# Fitting a helical minibinder to a phage protein

This site asks a binder to handle charged and nonpolar chemistry side by side. The target, a phage protein from Alphaproteobacteria or possibly one domain of it, presents strands and loops in which arginines and acidic residues lie close to aromatic and aliphatic side chains. Covering such a surface means displacing water from groups with very different needs.

The target sequence is: MENKIDTARNLGCVLSEAEFGRSRDEVTIASGEGVLQPGTVLGKVTASGKFVASPNGSVVGKEGAETAVAVLAYRVDAASADAQAVVISRAAQVKGPELAYEASVNDATKTATKADQLAAVGVIVR

The starting design, a 63-residue minibinder, is: HHRRRRIMEMIYEILDIIDEIIDELEEMIKLNGKYEKILKEIIDELEQIELELDIILIKLERE

This is the structural model for those sequences.
Amino acid sequence: MENKIDTARNLGCVLSEAEFGRSRDEVTIASGEGVLQPGTVLGKVTASGKFVASPNGSVVGKEGAETAVAVLAYRVDAASADAQAVVISRAAQVKGPELAYEASVNDATKTATKADQLAAVGVIVR
Amino acid sequence: HHRRRRIMEMIYEILDIIDEIIDELEEMIKLNGKYEKILKEIIDELEQIELELDIILIKLERE
């Protein structure tokens, strides 16, 4: 595993955002997501309201999260317990190259779909 | 309101200071990797503090 300290800086994906952090929300990352890097594209699990890395399509147990609605602002460890997190969920521009995707989002068409989903909530990928 | 705004301003000042400390710790790792593991652990703790302070800011904004 290569060292990621130089490439995954907290808030490093943010180009611009609304004043006073109005683009941010506190959410819960679901247990079992492991260590998520800043810039991870997230979706909300409908049943629990918890956030997970947004998969390409619907996953049993994570239904709803296939629609990206936020980007993780700070690194979190949700490997063995739910984790408190801050996300960028509106009124912001983010750096496309700084975003991280769930493993099933593995080509340009899929990442473009995530960008379209983020745009729908006001998070513009540049 | 003056008190809430002042507290938010103090938190932003603290976040700026923590960012500066993290920058220096990252520079120390680049200059001499001998203590990289310990320094990364310190950075992780500081980043957790930043997360918690940002949560306070989010809550204050909504009051």
């Amino acid at each position: 595993m290569e060292n990621k300290i130089d490439t995954a800086r907290n808030l490093g994906c943010v180009l611009s955002e609304a004043e006073f952090g109005r683009s941010r929300d506190e959410v819960t990352i679901a247990s079992g997501e492991g260590v998520l890097q800043p810039g991870t594209v997230l979706g909300k699990v409908t049943a629990s309201g918890k956030f997970v890395a947004s998969p390409n399509g619907s996953v049993v147990g994570k239904e709803g999260a296939e629609t990206a609605v936020a980007v993780l602002a700070y690194r979190v460890d949700a490997a063995s317990a739910d984790a408190q997190a801050v996300v960028i969920s509106r009124a912001a521009q983010v750096k496309g190259p700084e975003l991280a995707y769930e493993a099933s989002v593995n080509d340009a068409t899929k990442t473009a779909t995530k960008a379209d989903q983020l745009a729908a909530v006001g998070v513009i990928v540049r | 309101h003056h008190r809430r705004r002042r507290i938010m301003e103090m938190i932003y000042e603290i976040l700026d200071i923590i960012d500066e400390i993290i920058d220096e710790l990252e520079e120390m790792i680049k200059l001499n990797g001998k203590y990289e593991k310990i320094l990364k652990e310190i950075i992780d703790e500081l980043e957790q503090i930043e997360l918690e302070l940002d949560i306070i800011l989010i809550k204050l904004e909504r009051e």

Helix 2 of the binder makes most of the initial contacts, running from target N10 and R75 across Y74 and V86 to R22 and D25. Helix 1 brings acidic side chains to target R9.

All structures and binding outcomes here are computed, and none is measured. Each trial makes one replacement in the template, meaning the best design so far.

## Trial 1: E47M

Binder E47, on helix 2, hydrogen-bonds to target N10 and forms a salt bridge with target R75. With methionine here, the design scores far above the start and becomes the template.

M47 lies against target N10, P38 and R75, with a backbone hydrogen bond to N10. Binder D19 and I22 also engage target R9, while binder Y12 leaves target F20 and binder D54 loses some packing. A flexible nonpolar chain probably fills the space between these loops better than a carboxylate, and costs less to take out of water.

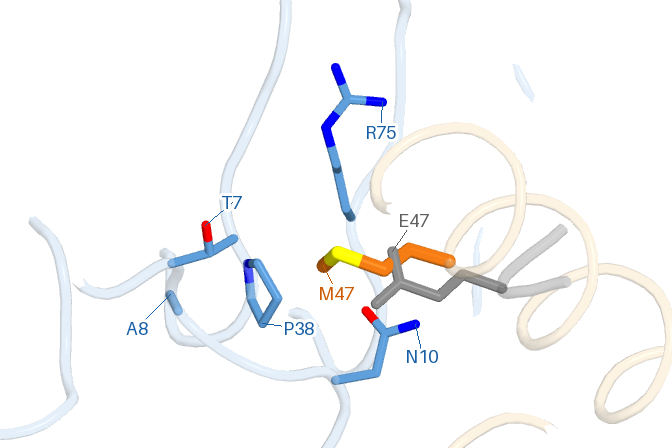
E47M is shown with target T7, A8, N10, P38 and R75, with the old side chain gray, the new one orange and target residues blue. In every panel, a dashed line is a polar contact in that particular model; some don't hold up in repeat predictions, and the text doesn't count them.

## Trial 2: K59R

Near the end of helix 2, binder K59 forms a salt bridge with target E26. Arginine is predicted to be advantageous and is carried forward. R59 keeps the same partner, so the gain may come from geometry, since a guanidinium group can meet both oxygens of a carboxylate.

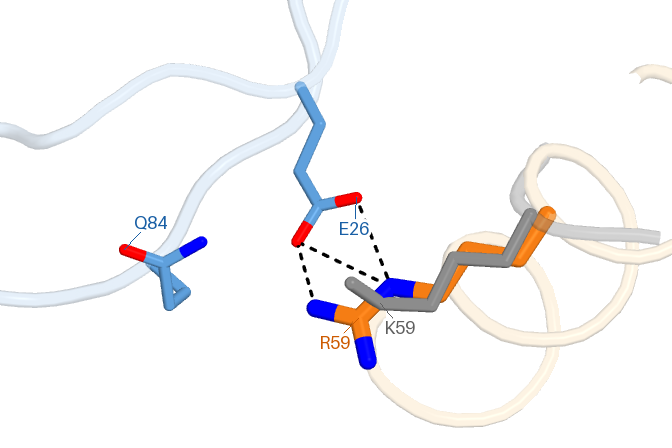
K59R is shown with target E26 and Q84.

## Trial 3: L51N

Binder L51, midway along helix 2, rests on target Y74, A85 and V86. Asparagine scores about level with the template, which keeps leucine.

N51 still touches target Y74 and hydrogen-bonds to the backbone of target Q84 and V86, while binder D54 and I58 add packing. Asparagine has roughly the reach of leucine, and its bonds to the strand may repay the lost nonpolar contact.

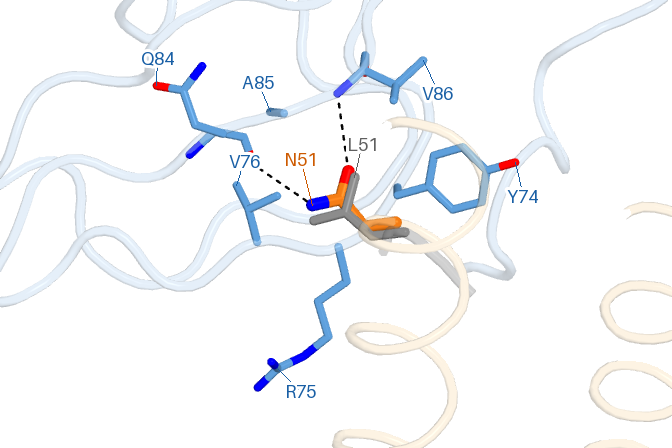
L51N is shown with target Y74, R75, V76, Q84, A85 and V86.

## Trial 4: Q48E

Binder Q48, on helix 2, only grazes target R75. Glutamate is predicted to be damaging and is not kept. E48 does form a salt bridge with R75, so the contacts alone do not explain the loss. Binder D44 already pairs with that arginine, and another acid may add more repulsion and desolvation cost than attraction.

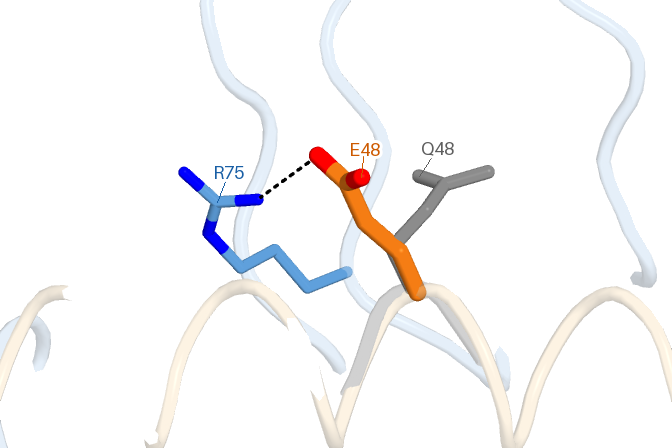
Q48E is shown with target R75.

## Trial 5: E50K

On helix 2, binder E50 hydrogen-bonds to target N10 and leans against target Y74. The charge reversal scores far below the template.

K50 retains the tyrosine contact but loses the hydrogen bond. The binder shifts on the target, and its D19 and I22 let go of target R9. The bond to N10 probably helps position the binder, and a positive charge may be unwelcome on this arginine-rich surface.

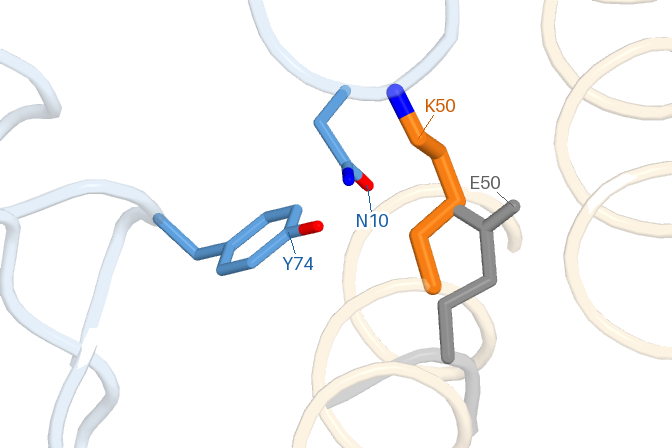
E50K is shown with target N10 and Y74.

## Trial 6: L15M

Binder L15, on helix 1, has no consistent contact with the target. Methionine is predicted to be tolerated, without benefit, and the template stands. M15 reaches target Y74 and binder E26 touches target I5, but these additions appear too peripheral to matter.

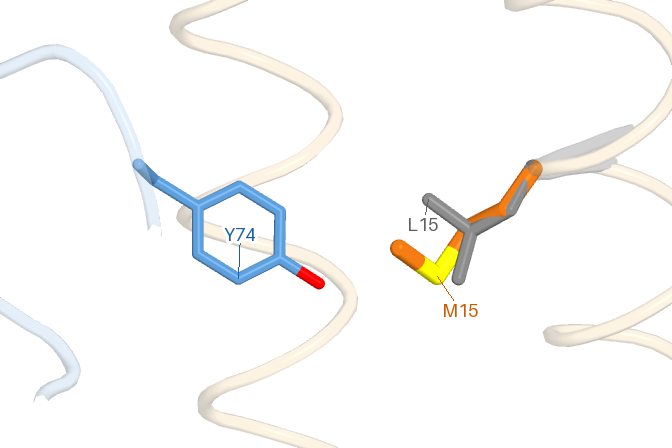
L15M is shown with target Y74.

## Trial 7: L51Q

Glutamine replaces binder L51 on the patch formed by target Y74, A85 and V86. The replacement is predicted to be strongly damaging.

Q51 touches Y74 and hydrogen-bonds to the V86 backbone, but no longer packs against the strand. Binder D54 gains packing, while binder D19, D44 and M47 lose contacts with target R9, R75 and P38, respectively. Glutamine is a methylene longer than asparagine, and accommodating its amide may loosen the interface along the loops.

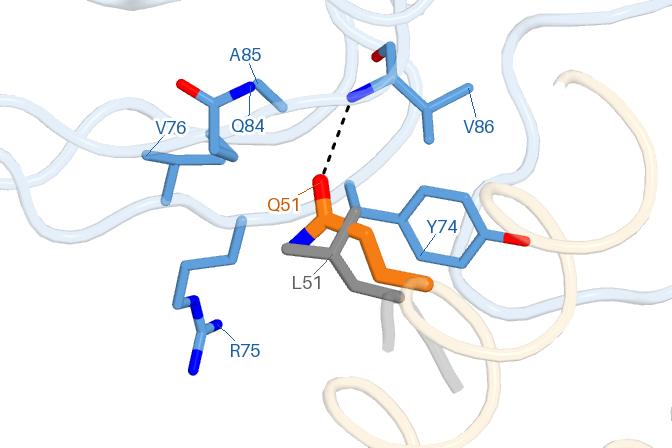
L51Q is shown with target Y74, R75, V76, Q84, A85 and V86.

## Trial 8: I7M

Early in helix 1, binder I7 makes no lasting contact with the target. The methionine variant scores about the same as the template and is not adopted. M7 finds no partner either, as expected for a position outside the interface.

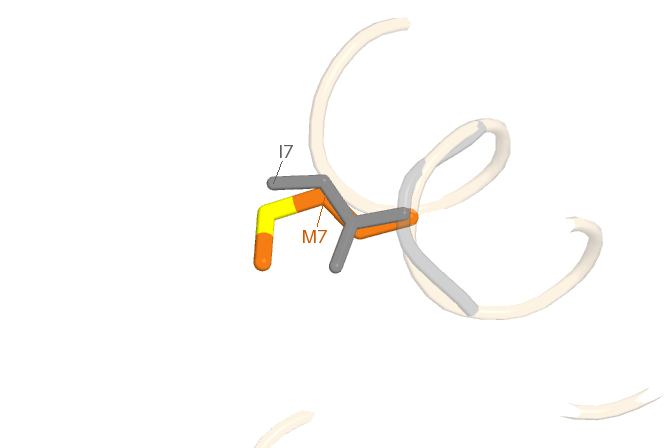
I7M is shown with no target residue close enough to draw.

## Trial 9: I58V

Binder I58, on helix 2, sits against target V86. Shortening it to valine is predicted to be tolerated, though isoleucine stays. V58 still reaches V86, and binder L51 picks up target V76 as binder D54 loses its hydrogen bond to target Y74. The smaller branched side chain seems sufficient here.

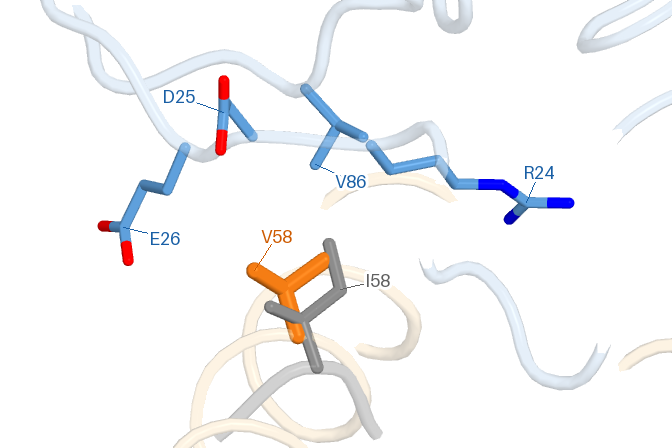
I58V is shown with target R24, D25, E26 and V86.

## Trial 10: Q48L

Leucine takes the place of binder Q48, which brushes target R75. This design scores below the template.

L48 makes no stable target contact, although binder I58 gains one with target R24. Since both an acid and a hydrophobe fare worse, a neutral polar group may best suit this edge of the interface, but the contacts offer no firm explanation.

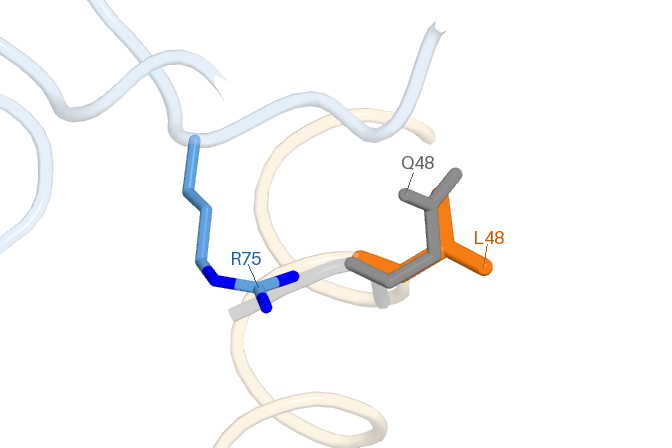
Q48L is shown with target R75.

## Trial 11: E45K

Binder E45 lies on helix 2 without a regular partner on the target. Reversing its charge is predicted to be neutral, and the template is unchanged. K45 also stays clear of the target, probably facing solvent, where either charge is comfortable.

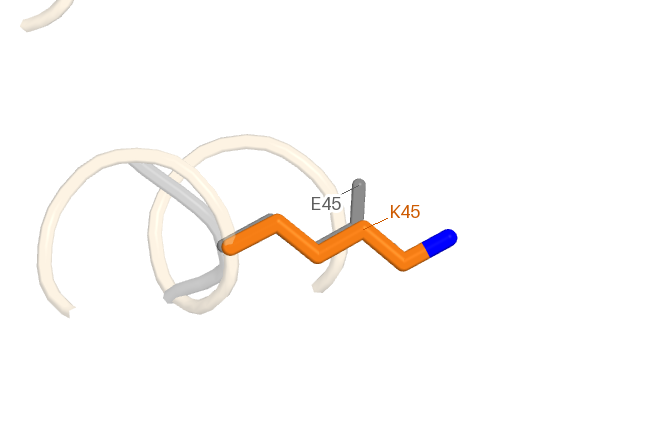
E45K is shown with no target residue close enough to draw.

## Trial 12: L51K

Lysine replaces binder L51, which covers target Y74, A85 and V86. The result scores far below the template.

K51 keeps only Y74. Binder Q48 gains a hydrogen bond to the target R75 backbone and binder D54 packs against target R24, but binder D19, D44 and M47 lose the same contacts as with glutamine. A long side chain with a polar tip apparently fits poorly here, and partly burying a charge would add to the cost.

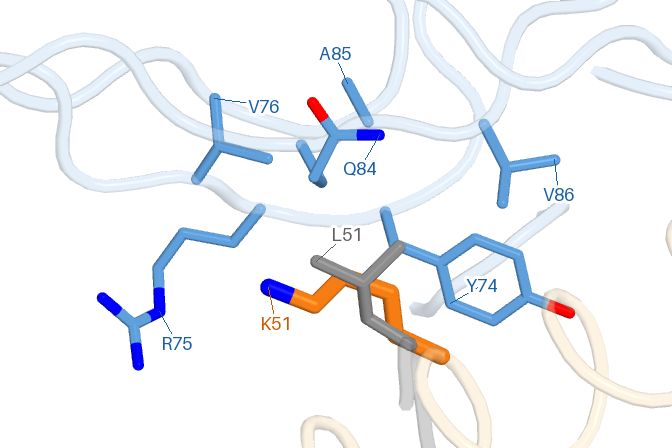
L51K is shown with target Y74, R75, V76, Q84, A85 and V86.

## Trial 13: D44N

Binder D44, on helix 2, lies against target R75 and forms a salt bridge with it. Asparagine is predicted to be tolerated but is not carried forward. N44 preserves the packing and hydrogen-bonds to the arginine, suggesting that the formal charge is dispensable.

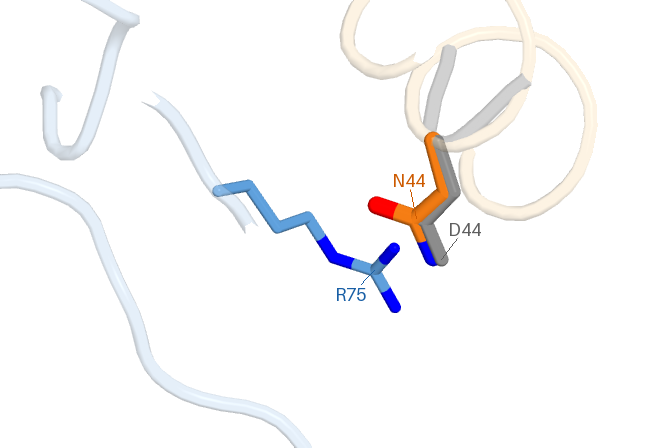
D44N is shown with target R75.

## Trial 14: D44L

Leucine at binder D44 removes the polar group that pairs with target R75 altogether. It scores on a par with the template, which retains aspartate. L44 still packs against R75, while binder M47 loses touch with target P38. Simple contact with the arginine, common to all three residues tried, may be enough.

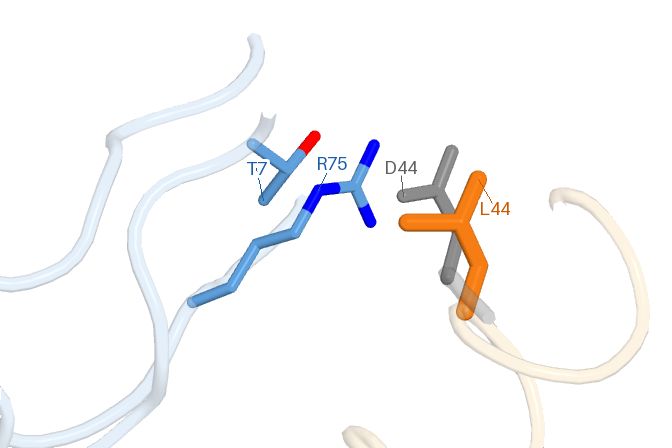
D44L is shown with target T7 and R75.

## Trial 15: D54A

Binder D54, on helix 2, forms a salt bridge with target R24 and both touches and hydrogen-bonds to target Y74. Alanine scores above the template and is carried forward.

A54 gives up both polar interactions but stays against Y74. Binder L51 now reaches target V76, and binder I58 reaches target E26. The small side chain probably lets the helix settle more snugly, and the aspartate's bonds may not have repaid its desolvation. Alanine's high helix propensity could also help.

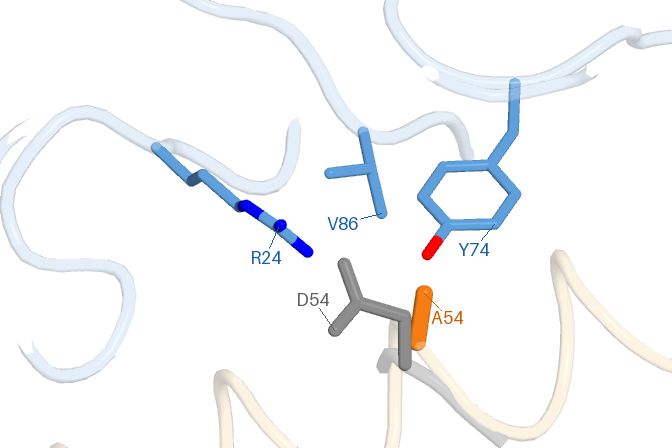
D54A is shown with target R24, Y74 and V86.

## Trial 16: D19N

On helix 1, binder D19 holds target R9 through a salt bridge and a backbone hydrogen bond. Asparagine is predicted to be tolerated, leaving the template as it is. N19 keeps the backbone bond and exchanges the salt bridge for a hydrogen bond. Other acids on helix 1 probably supply enough charge for this arginine.

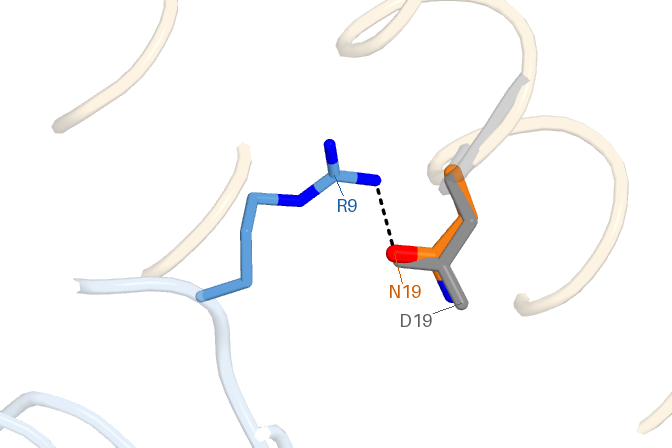
D19N is shown with target R9.

## Trial 17: E50N

Asparagine shortens and neutralizes binder E50, which hydrogen-bonds to target N10 and contacts target Y74. This replacement is predicted to be damaging.

N50 remains on Y74 but loses the bond to N10, and binder M47 loses its contacts with target R9 and N10. Both replacements tried here break the same bond and loosen the same target loop, suggesting that glutamate's reach and charge help secure it.

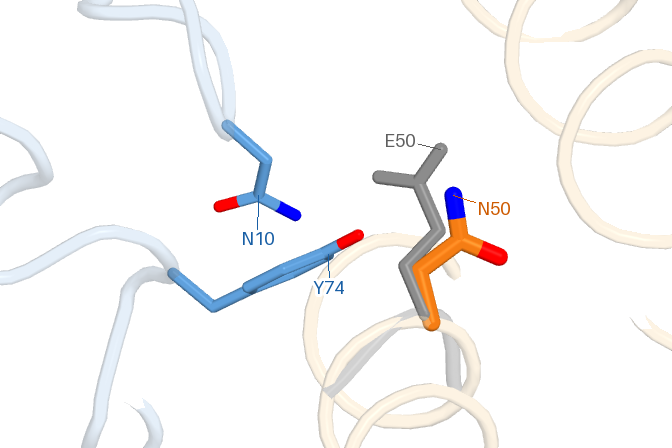
E50N is shown with target N10 and Y74.

## Trial 18: D19S

Serine replaces binder D19, which meets target R9 with a salt bridge and a backbone hydrogen bond. The variant scores about level with the template and is not adopted. S19 bonds to R9 much as asparagine does, although binder M47 loses its contact with that arginine. A small hydrogen-bond acceptor seems adequate.

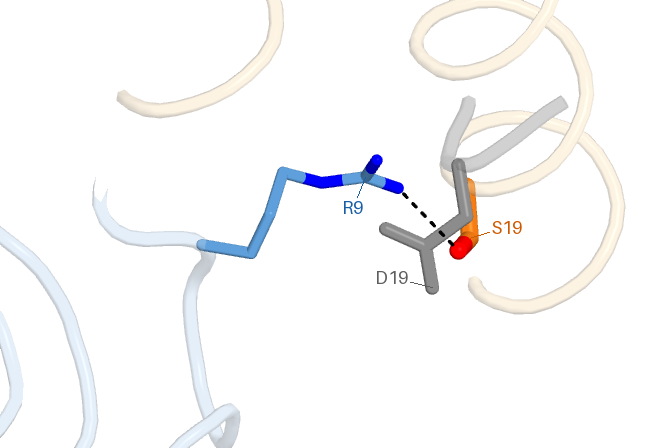
D19S is shown with target R9.

## The design with E47M, D54A and K59R

The best design overall carries E47M, D54A and K59R. It scores far above the start, and its interface is predicted with confidence.

Its sequence is: HHRRRRIMEMIYEILDIIDEIIDELEEMIKLNGKYEKILKEIIDELMQIELELAIILIRLERE

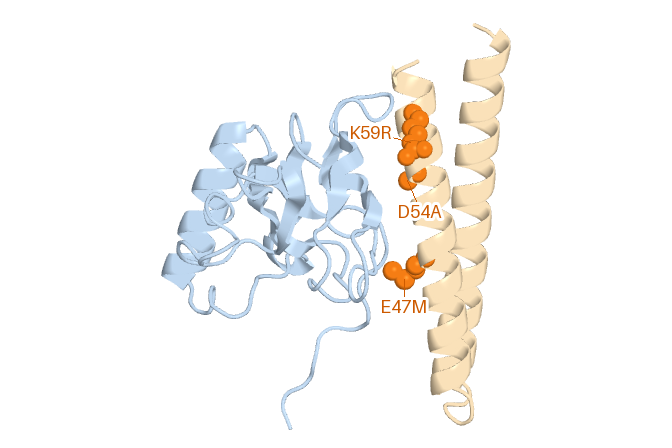
The final complex is shown with the target pale blue, the binder pale orange and the side chains that differ from the start as orange spheres.

## What this target wants from a binder

The predictions favor a nonpolar stripe along binder helix 2. Methionine at 47 fits among target N10, P38 and R75, leucine at 51 covers target Y74, V76, A85 and V86, and alanine at 54 sits against target Y74. Isoleucine or valine serves at 58. Asparagine can substitute at 51, apparently by bonding to the target backbone, but the longer glutamine and lysine are strongly disfavored.

Around that stripe, the predictions favor binder glutamate at 50 for target N10, glutamine at 48, and arginine at 59 for target E26. Binder D23 and E26 pair with target R9, and binder R62 with target D25, though these positions are untested. Binder position 19 accepts small polar residues, and position 44 accepts an acid, an amide or leucine.

The changes to avoid are those that put a long polar chain at binder position 51, break the hydrogen bond from 50, especially with a positive charge, or place glutamate or leucine at 48. A salt bridge alone is a poor guide on this surface: at 47 and 54, predicted binding improves when one gives way to a nonpolar side chain of suitable size.